# Designing a minibinder against RecX

The target is the regulatory protein RecX from a Betaproteobacteria bacterium.

Target sequence: MRVQQARRKLSQSKTDSLSSAALRARVLSALARREHSRHELEQKFLPLAESAQSLSEILDLLQQQGLLSDARFAQSVARVRGARFGVRRIAFELQQKGVTEHHAAAVIDQLTQTESDRLREVWQKKFGLAPDSFQEAARQQRFLQQRGFSASLIRDFFRQLSRS

Starting binder sequence: SDEEKDRAIDRLMRQLGLSPRGRRRVRRHLRRLRRAARRDGASPEEVSRRTLLLLVAAVAEMRAERR

Structure prediction before any mutation:
Amino acid sequence: MRVQQARRKLSQSKTDSLSSAALRARVLSALARREHSRHELEQKFLPLAESAQSLSEILDLLQQQGLLSDARFAQSVARVRGARFGVRRIAFELQQKGVTEHHAAAVIDQLTQTESDRLREVWQKKFGLAPDSFQEAARQQRFLQQRGFSASLIRDFFRQLSRS
Amino acid sequence: SDEEKDRAIDRLMRQLGLSPRGRRRVRRHLRRLRRAARRDGASPEEVSRRTLLLLVAAVAEMRAERR
């Protein structure tokens, strides 16, 4: 009963929905500030829309015009995140933002090809010194794993460090 | 140069009928866009596309207010 009343109050707030023109202006403003996935825009603007269909029609047109692109969004995420994170974490963010595997495939492939070099750069910036104990090696490896770098690349990286 | 582009953008904003307040808002967002683009390594094509999108968004906002 209480949950149903809360939902009805949220539905009542839809009577203050944005017109289609105002909603389009808001969506365009968001895209001007950064790339977005379609899913991001749906979550952000559905509460302000007169209907899900009116928002969908706006987003369809913006996709047709090339102003909204999940593929470009994926490229932007990779560019911004790639200096700090491995492929697993970036792929997870793209999935959470509703980017299909089809639209993310080229970006994921490129990130995978560069992951070893990016791991070295992250390690150099954060630590810069080979571990001098088992405990420090475990600490460094956990950090890189939490950043989403692959376990095999982490293992190979530290094997190479111990040989030098 | 950025100064030459800013002058051209200002002329275009006046031709499109943006108010002085609307033009100041666009200039503010453009400065933020350029700063973020330098930080993030965005391509010139990306910066140009988003600059155009700032103008399109400003016109859309103006038209939505006038109805």

All structures and binding changes described here are computed, not measured.

Variant 1. The binder receives D40→E + L54→I. D40, on its second helix, grazes target R79 and V80, while L54, on its third, rests against target A32. Computed binding is about the same as for the parent, the best design so far, which is kept. E40 forms a salt bridge with R79, but I54 only brushes A32, so a gain and a loss may cancel.

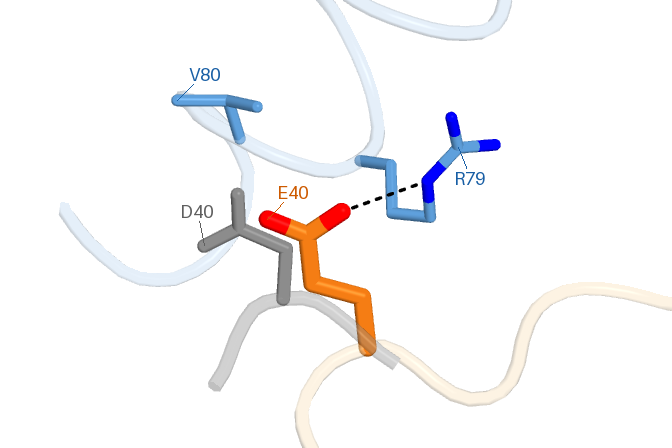
D40→E beside target R79 and V80, with the old side chain gray, the new one orange and target residues blue. Throughout, dashed lines are the polar contacts of just the one model drawn; the discussion ignores those that don't recur across predictions.

Variant 2. A64→M swaps a third-helix alanine that lies against target A21 and A22. The variant is predicted to bind worse and is dropped. M64 contacts only A22, and binder V56 loses target L28. A long side chain may fit poorly against this alanine patch.

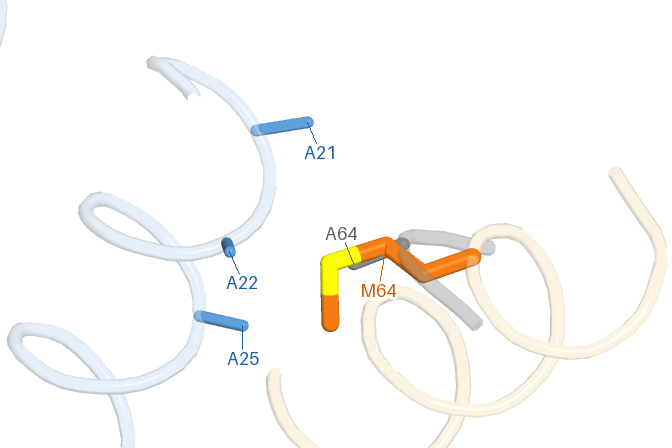
A64→M with target A21, A22 and A25.

Variant 3. R49→F + A57→N alters two third-helix positions. R49 forms a salt bridge with target E35 and lies against target R72, while A57 meets target L28 and S29. Computed binding goes down sharply, and the parent stays. No reliable bound arrangement emerges. Losing the charge pair or crowding a polar group against L28 could each be responsible.

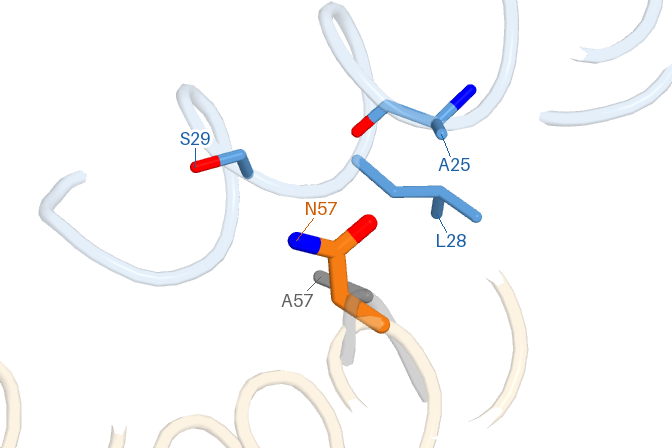
A57→N with target A25, L28 and S29.

Variant 4. E61→A shortens a third-helix glutamate that just reaches target A25. Predicted binding hardly moves, so the swap is not kept. Alanine makes the same light contact, suggesting that the glutamate contributes little here.

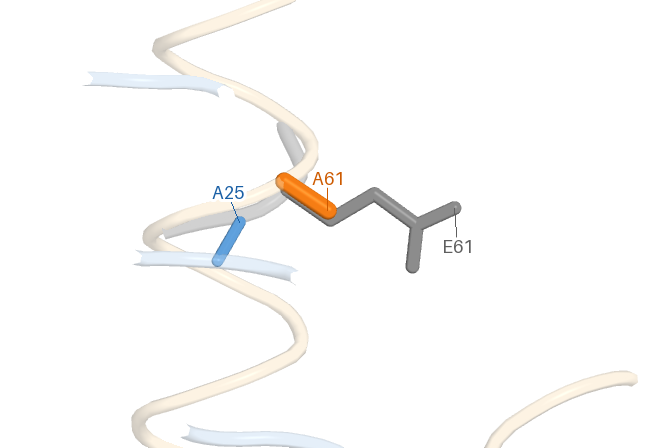
E61→A with target A25.

Variant 5. R50→H replaces a third-helix arginine that hydrogen-bonds to the backbone of target A32 and R33 and leans on target R34. The swap is predicted to weaken binding and is discarded. H50 bonds to the backbone of L31 and A32 and touches A32, R34 and E35. Despite these contacts, the shorter, mostly neutral ring probably suits this helix end less well than a flexible cation.

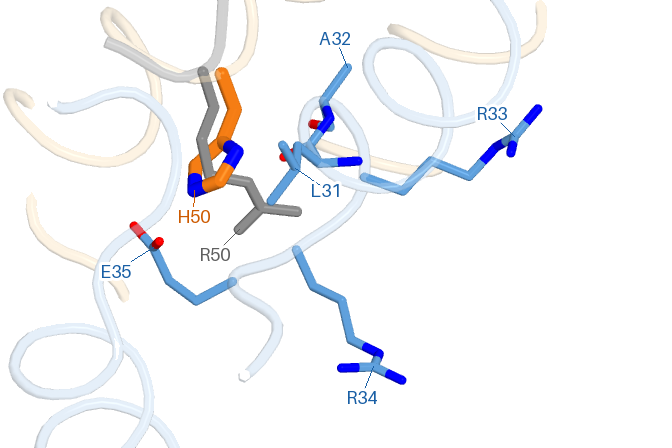
R50→H with target L31, A32, R33, R34 and E35.

Variant 6. R49→D reverses the binder charge that pairs with target E35 and sits beside target R72. The variant is predicted to bind much worse, and R49 stays. The model cannot place the binder with confidence. Aspartate might seem a good partner for R72, but it is short and would repel E35, so the original salt bridge likely matters more.

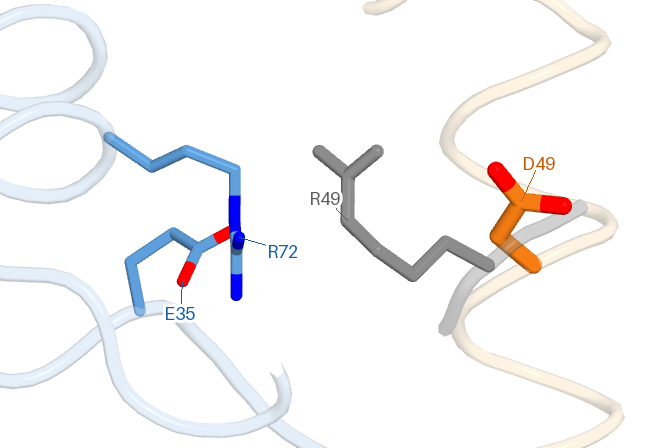
R49→D with target E35 and R72.

Variant 7. H29→R changes a second-helix residue that has no consistent contact with the target. Computed binding goes up, and this variant becomes the parent. Binder R29 just reaches target S29, a contact too slight to explain the gain by itself.

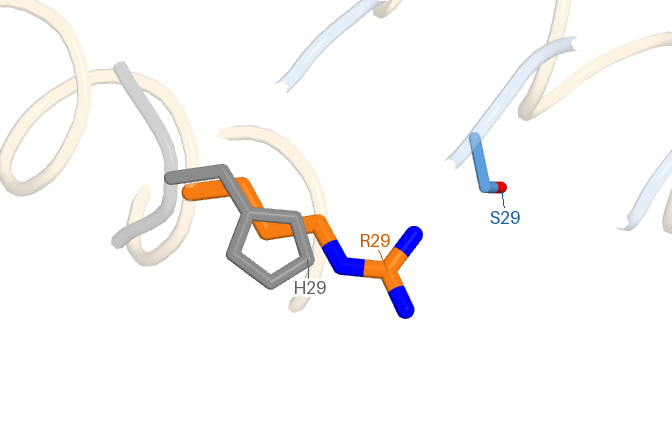
H29→R with target S29.

Variant 8. E46→Y replaces a third-helix glutamate that, in this parent, forms a salt bridge with target R79 while lying near the like charge of target E35. The variant is predicted to bind worse and is set aside. Y46 only skims both residues, and binder D40 loses its contacts with target R79 and V80. The acid's attraction to R79 apparently outweighs any repulsion from E35.

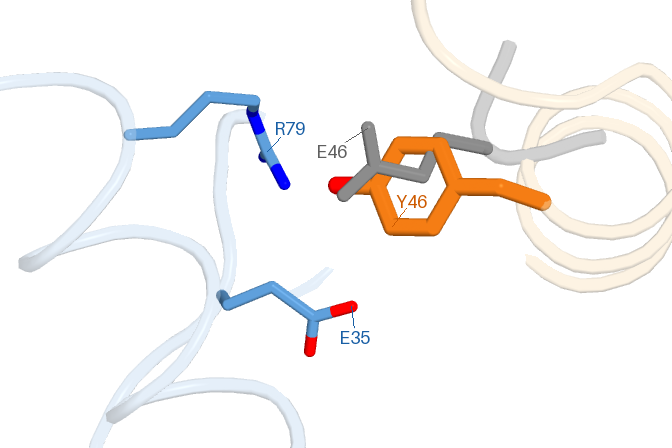
E46→Y with target E35 and R79.

Variant 9. R49→L + L53→M changes the binder's partner for target E35, along with a third-helix leucine seated against target L31, A32 and L67. The pair is predicted to weaken binding, leaving the parent in place. M53 retains all three neighbors, and L49 still touches target R72 but cannot pair with E35. The missing salt bridge is the likelier cause, though neither swap is tested alone.

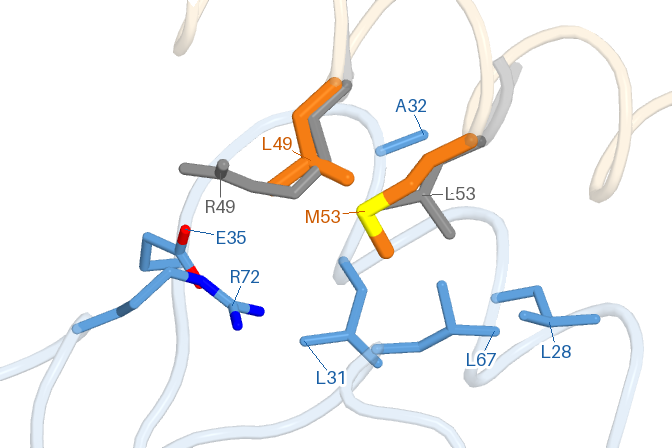
R49→L + L53→M with target L28, L31, A32, E35, L67 and R72.

Variant 10. A64→V enlarges the binder alanine facing target A21 and A22. This variant is predicted to bind better and is the new parent. V64 keeps both contacts, while binder R50 gains a salt bridge with target E35 and a hydrogen bond to the backbone of target L31. Compact valine plausibly fills a shallow space that methionine overshoots.

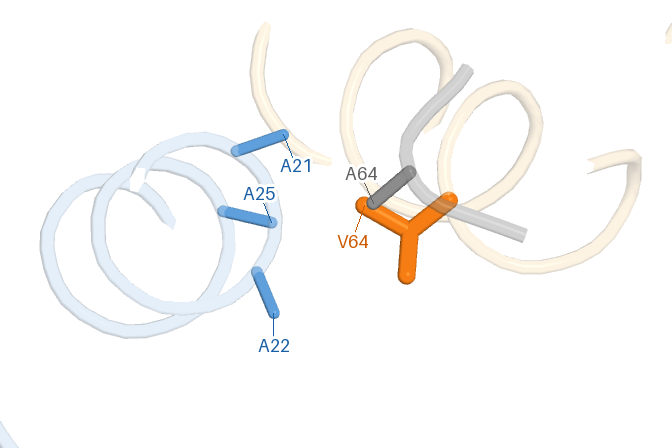
A64→V with target A21, A22 and A25.

Variant 11. L33→M swaps a second-helix leucine in faint contact with target A32. Computed binding is essentially unchanged, and the parent is retained. M33 is just as peripheral, so either hydrophobic residue seems to serve. Binder R50 loses its two newly gained interactions without evident cost.

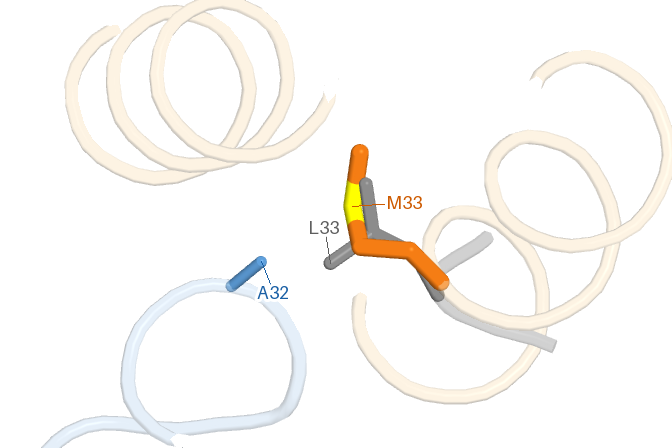
L33→M with target A32.

Variant 12. E61→Q neutralizes a binder glutamate that now hydrogen-bonds to target S29. The variant is predicted to bind about as well as the parent and is not adopted. Q61 only grazes target A25, but binder R29 takes over the bond to S29, which may compensate.

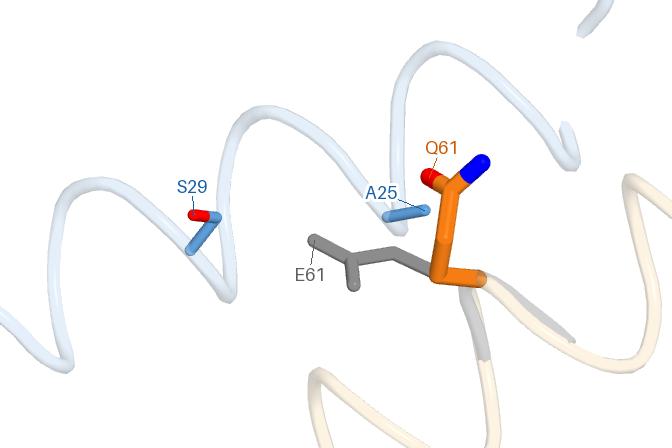
E61→Q with target A25 and S29.

Variant 13. A57→V adds two methyl groups to a binder alanine that rests on target L28. Computed binding goes down steeply, so alanine stays. V57 touches L28 and S29, but binder V56 loses L28, and binder R50 loses its bonds to target L31 and E35. The helices probably sit so close here that extra bulk pushes them apart.

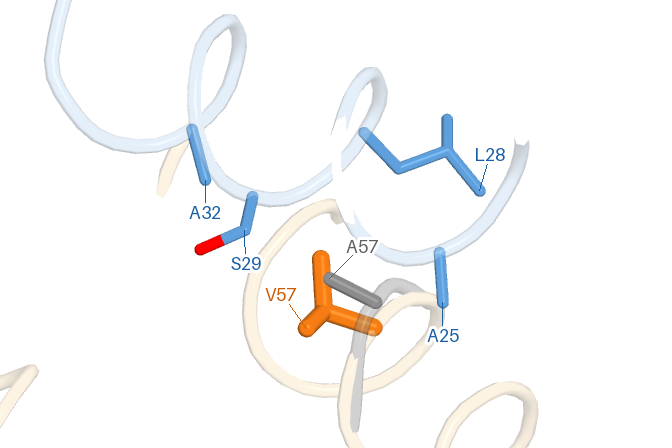
A57→V with target A25, L28, S29 and A32.

Variant 14. L53→Y + A60→I enlarges two third-helix residues: L53 contacts target L31, A32 and L67, and A60 contacts target A25. The pair is predicted to weaken binding greatly and is dropped. Y53 adds contact with target L28 and hydrogen bonds to R72 and the L67 backbone, while I60 adds A21 and R24. Yet binder R50 and E61 lose polar interactions. Either larger residue may shift the helix, so more contacts need not mean a better fit.

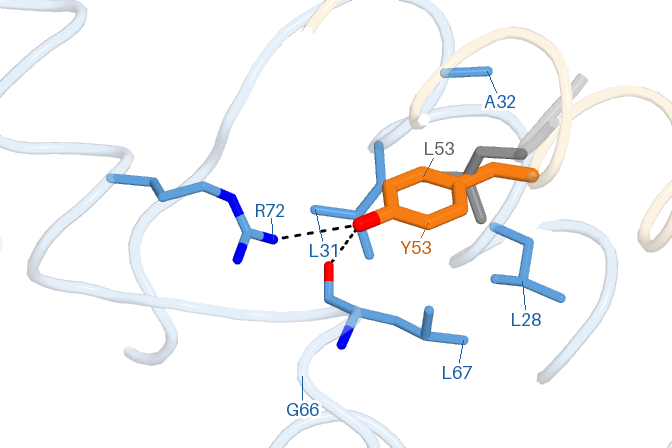
L53→Y with target L28, L31, A32, G66, L67 and R72.

Variant 15. E61→D shortens the binder acid that hydrogen-bonds to target S29. The variant is predicted to bind worse and is not kept. D61 merely brushes target A25, and binder R50 loses its salt bridge with target E35. Since alanine and glutamine are tolerated without the S29 bond, aspartate's low helix propensity may be the better explanation.

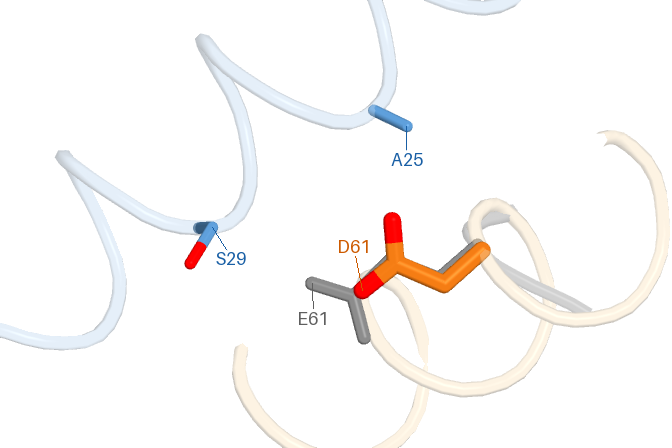
E61→D with target A25 and S29.

Variant 16. A36→R + L53→I combines a second-helix position lacking steady target contact with the leucine that meets target L31, A32 and L67. Together the swaps are predicted to strengthen binding, and both pass into the new parent. I53 keeps those neighbors and adds target L28, while R36 still makes no lasting contact. Isoleucine may fit the hydrophobic patch more snugly, but an indirect contribution from R36 cannot be excluded.

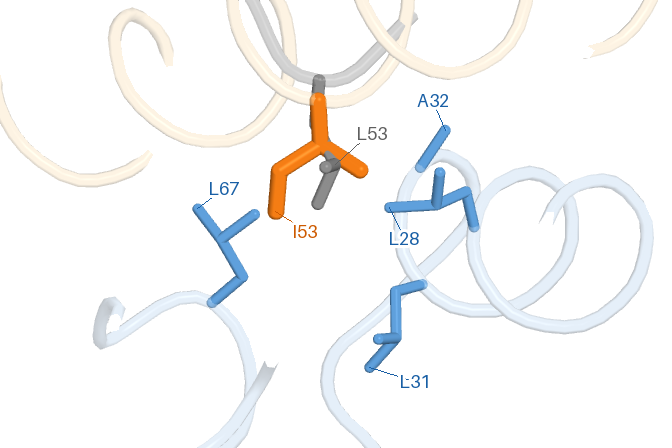
L53→I with target L28, L31, A32 and L67.

Variant 17. S48→A + E61→Q alters a third-helix serine with no stable target contact and the glutamate that now lightly touches target A25 and S29. Computed binding stays about level, and the parent stands. A48 remains out of contact, Q61 grazes A25, and binder R29 hydrogen-bonds to target S29. Both swaps appear to lie outside the interface core.

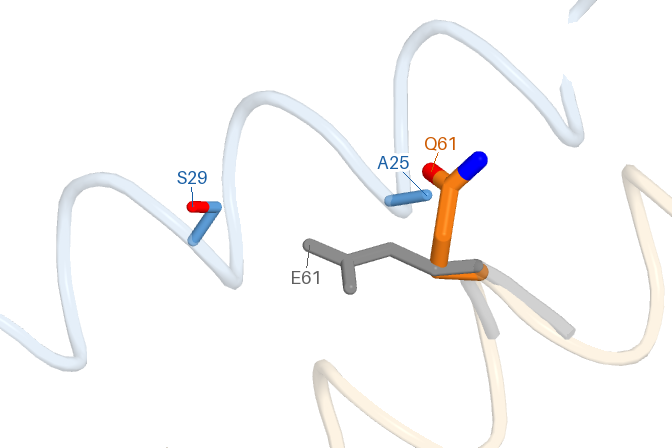
E61→Q with target A25 and S29.

Variant 18. R50→Y replaces an arginine that now bonds to the backbone of target L31, forms a salt bridge with E35 and lies against A32 and R34. The variant is predicted to bind far worse and is discarded. Y50 touches R34 and E35 and bonds to the E35 backbone, but loses L31, A32 and the charge pair. As with histidine, a ring seems a poor substitute for arginine's reach and charge.

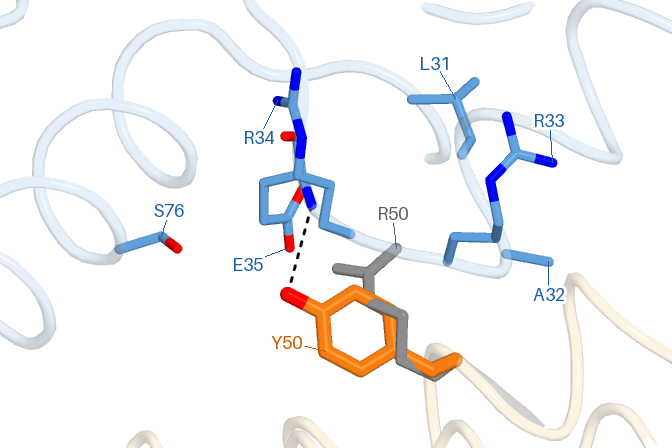
R50→Y with target L31, A32, R33, R34, E35 and S76.

The best design is variant 16, which carries H29→R + A36→R + L53→I + A64→V. It has a confidently modelled interface and is predicted to bind much better than the starting binder.

Final binder sequence: SDEEKDRAIDRLMRQLGLSPRGRRRVRRRLRRLRRRARRDGASPEEVSRRTLILLVAAVAEMRVERR

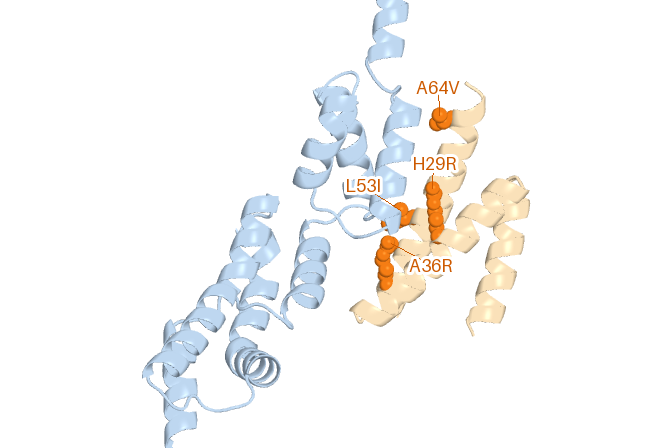
The final complex, with the target pale blue, the binder pale orange and side chains that differ from the start as orange spheres.

Against RecX, the predictions favor a binder whose third helix lays compact hydrophobic side chains along the target helix spanning A21 to A32. Binder I53 covers target L28, L31, A32 and L67, flanked by binder L54 and V56. Alanine suits position 57 and is the safer choice at 60, while valine is preferred to alanine or methionine at 64.

Around this core, the predictions favor arginines at binder positions 49 and 50, near target E35 and the adjoining backbone, and glutamate at 46, facing target R79. Arginine at binder position 29 also helps, for less obvious reasons, and position 61 tolerates glutamate, glutamine or alanine. The changes to avoid are added bulk at 57, enlarging 53 and 60 together, rings at 46 or 50, aspartate at 61, and loss or reversal of the positive charge at 49.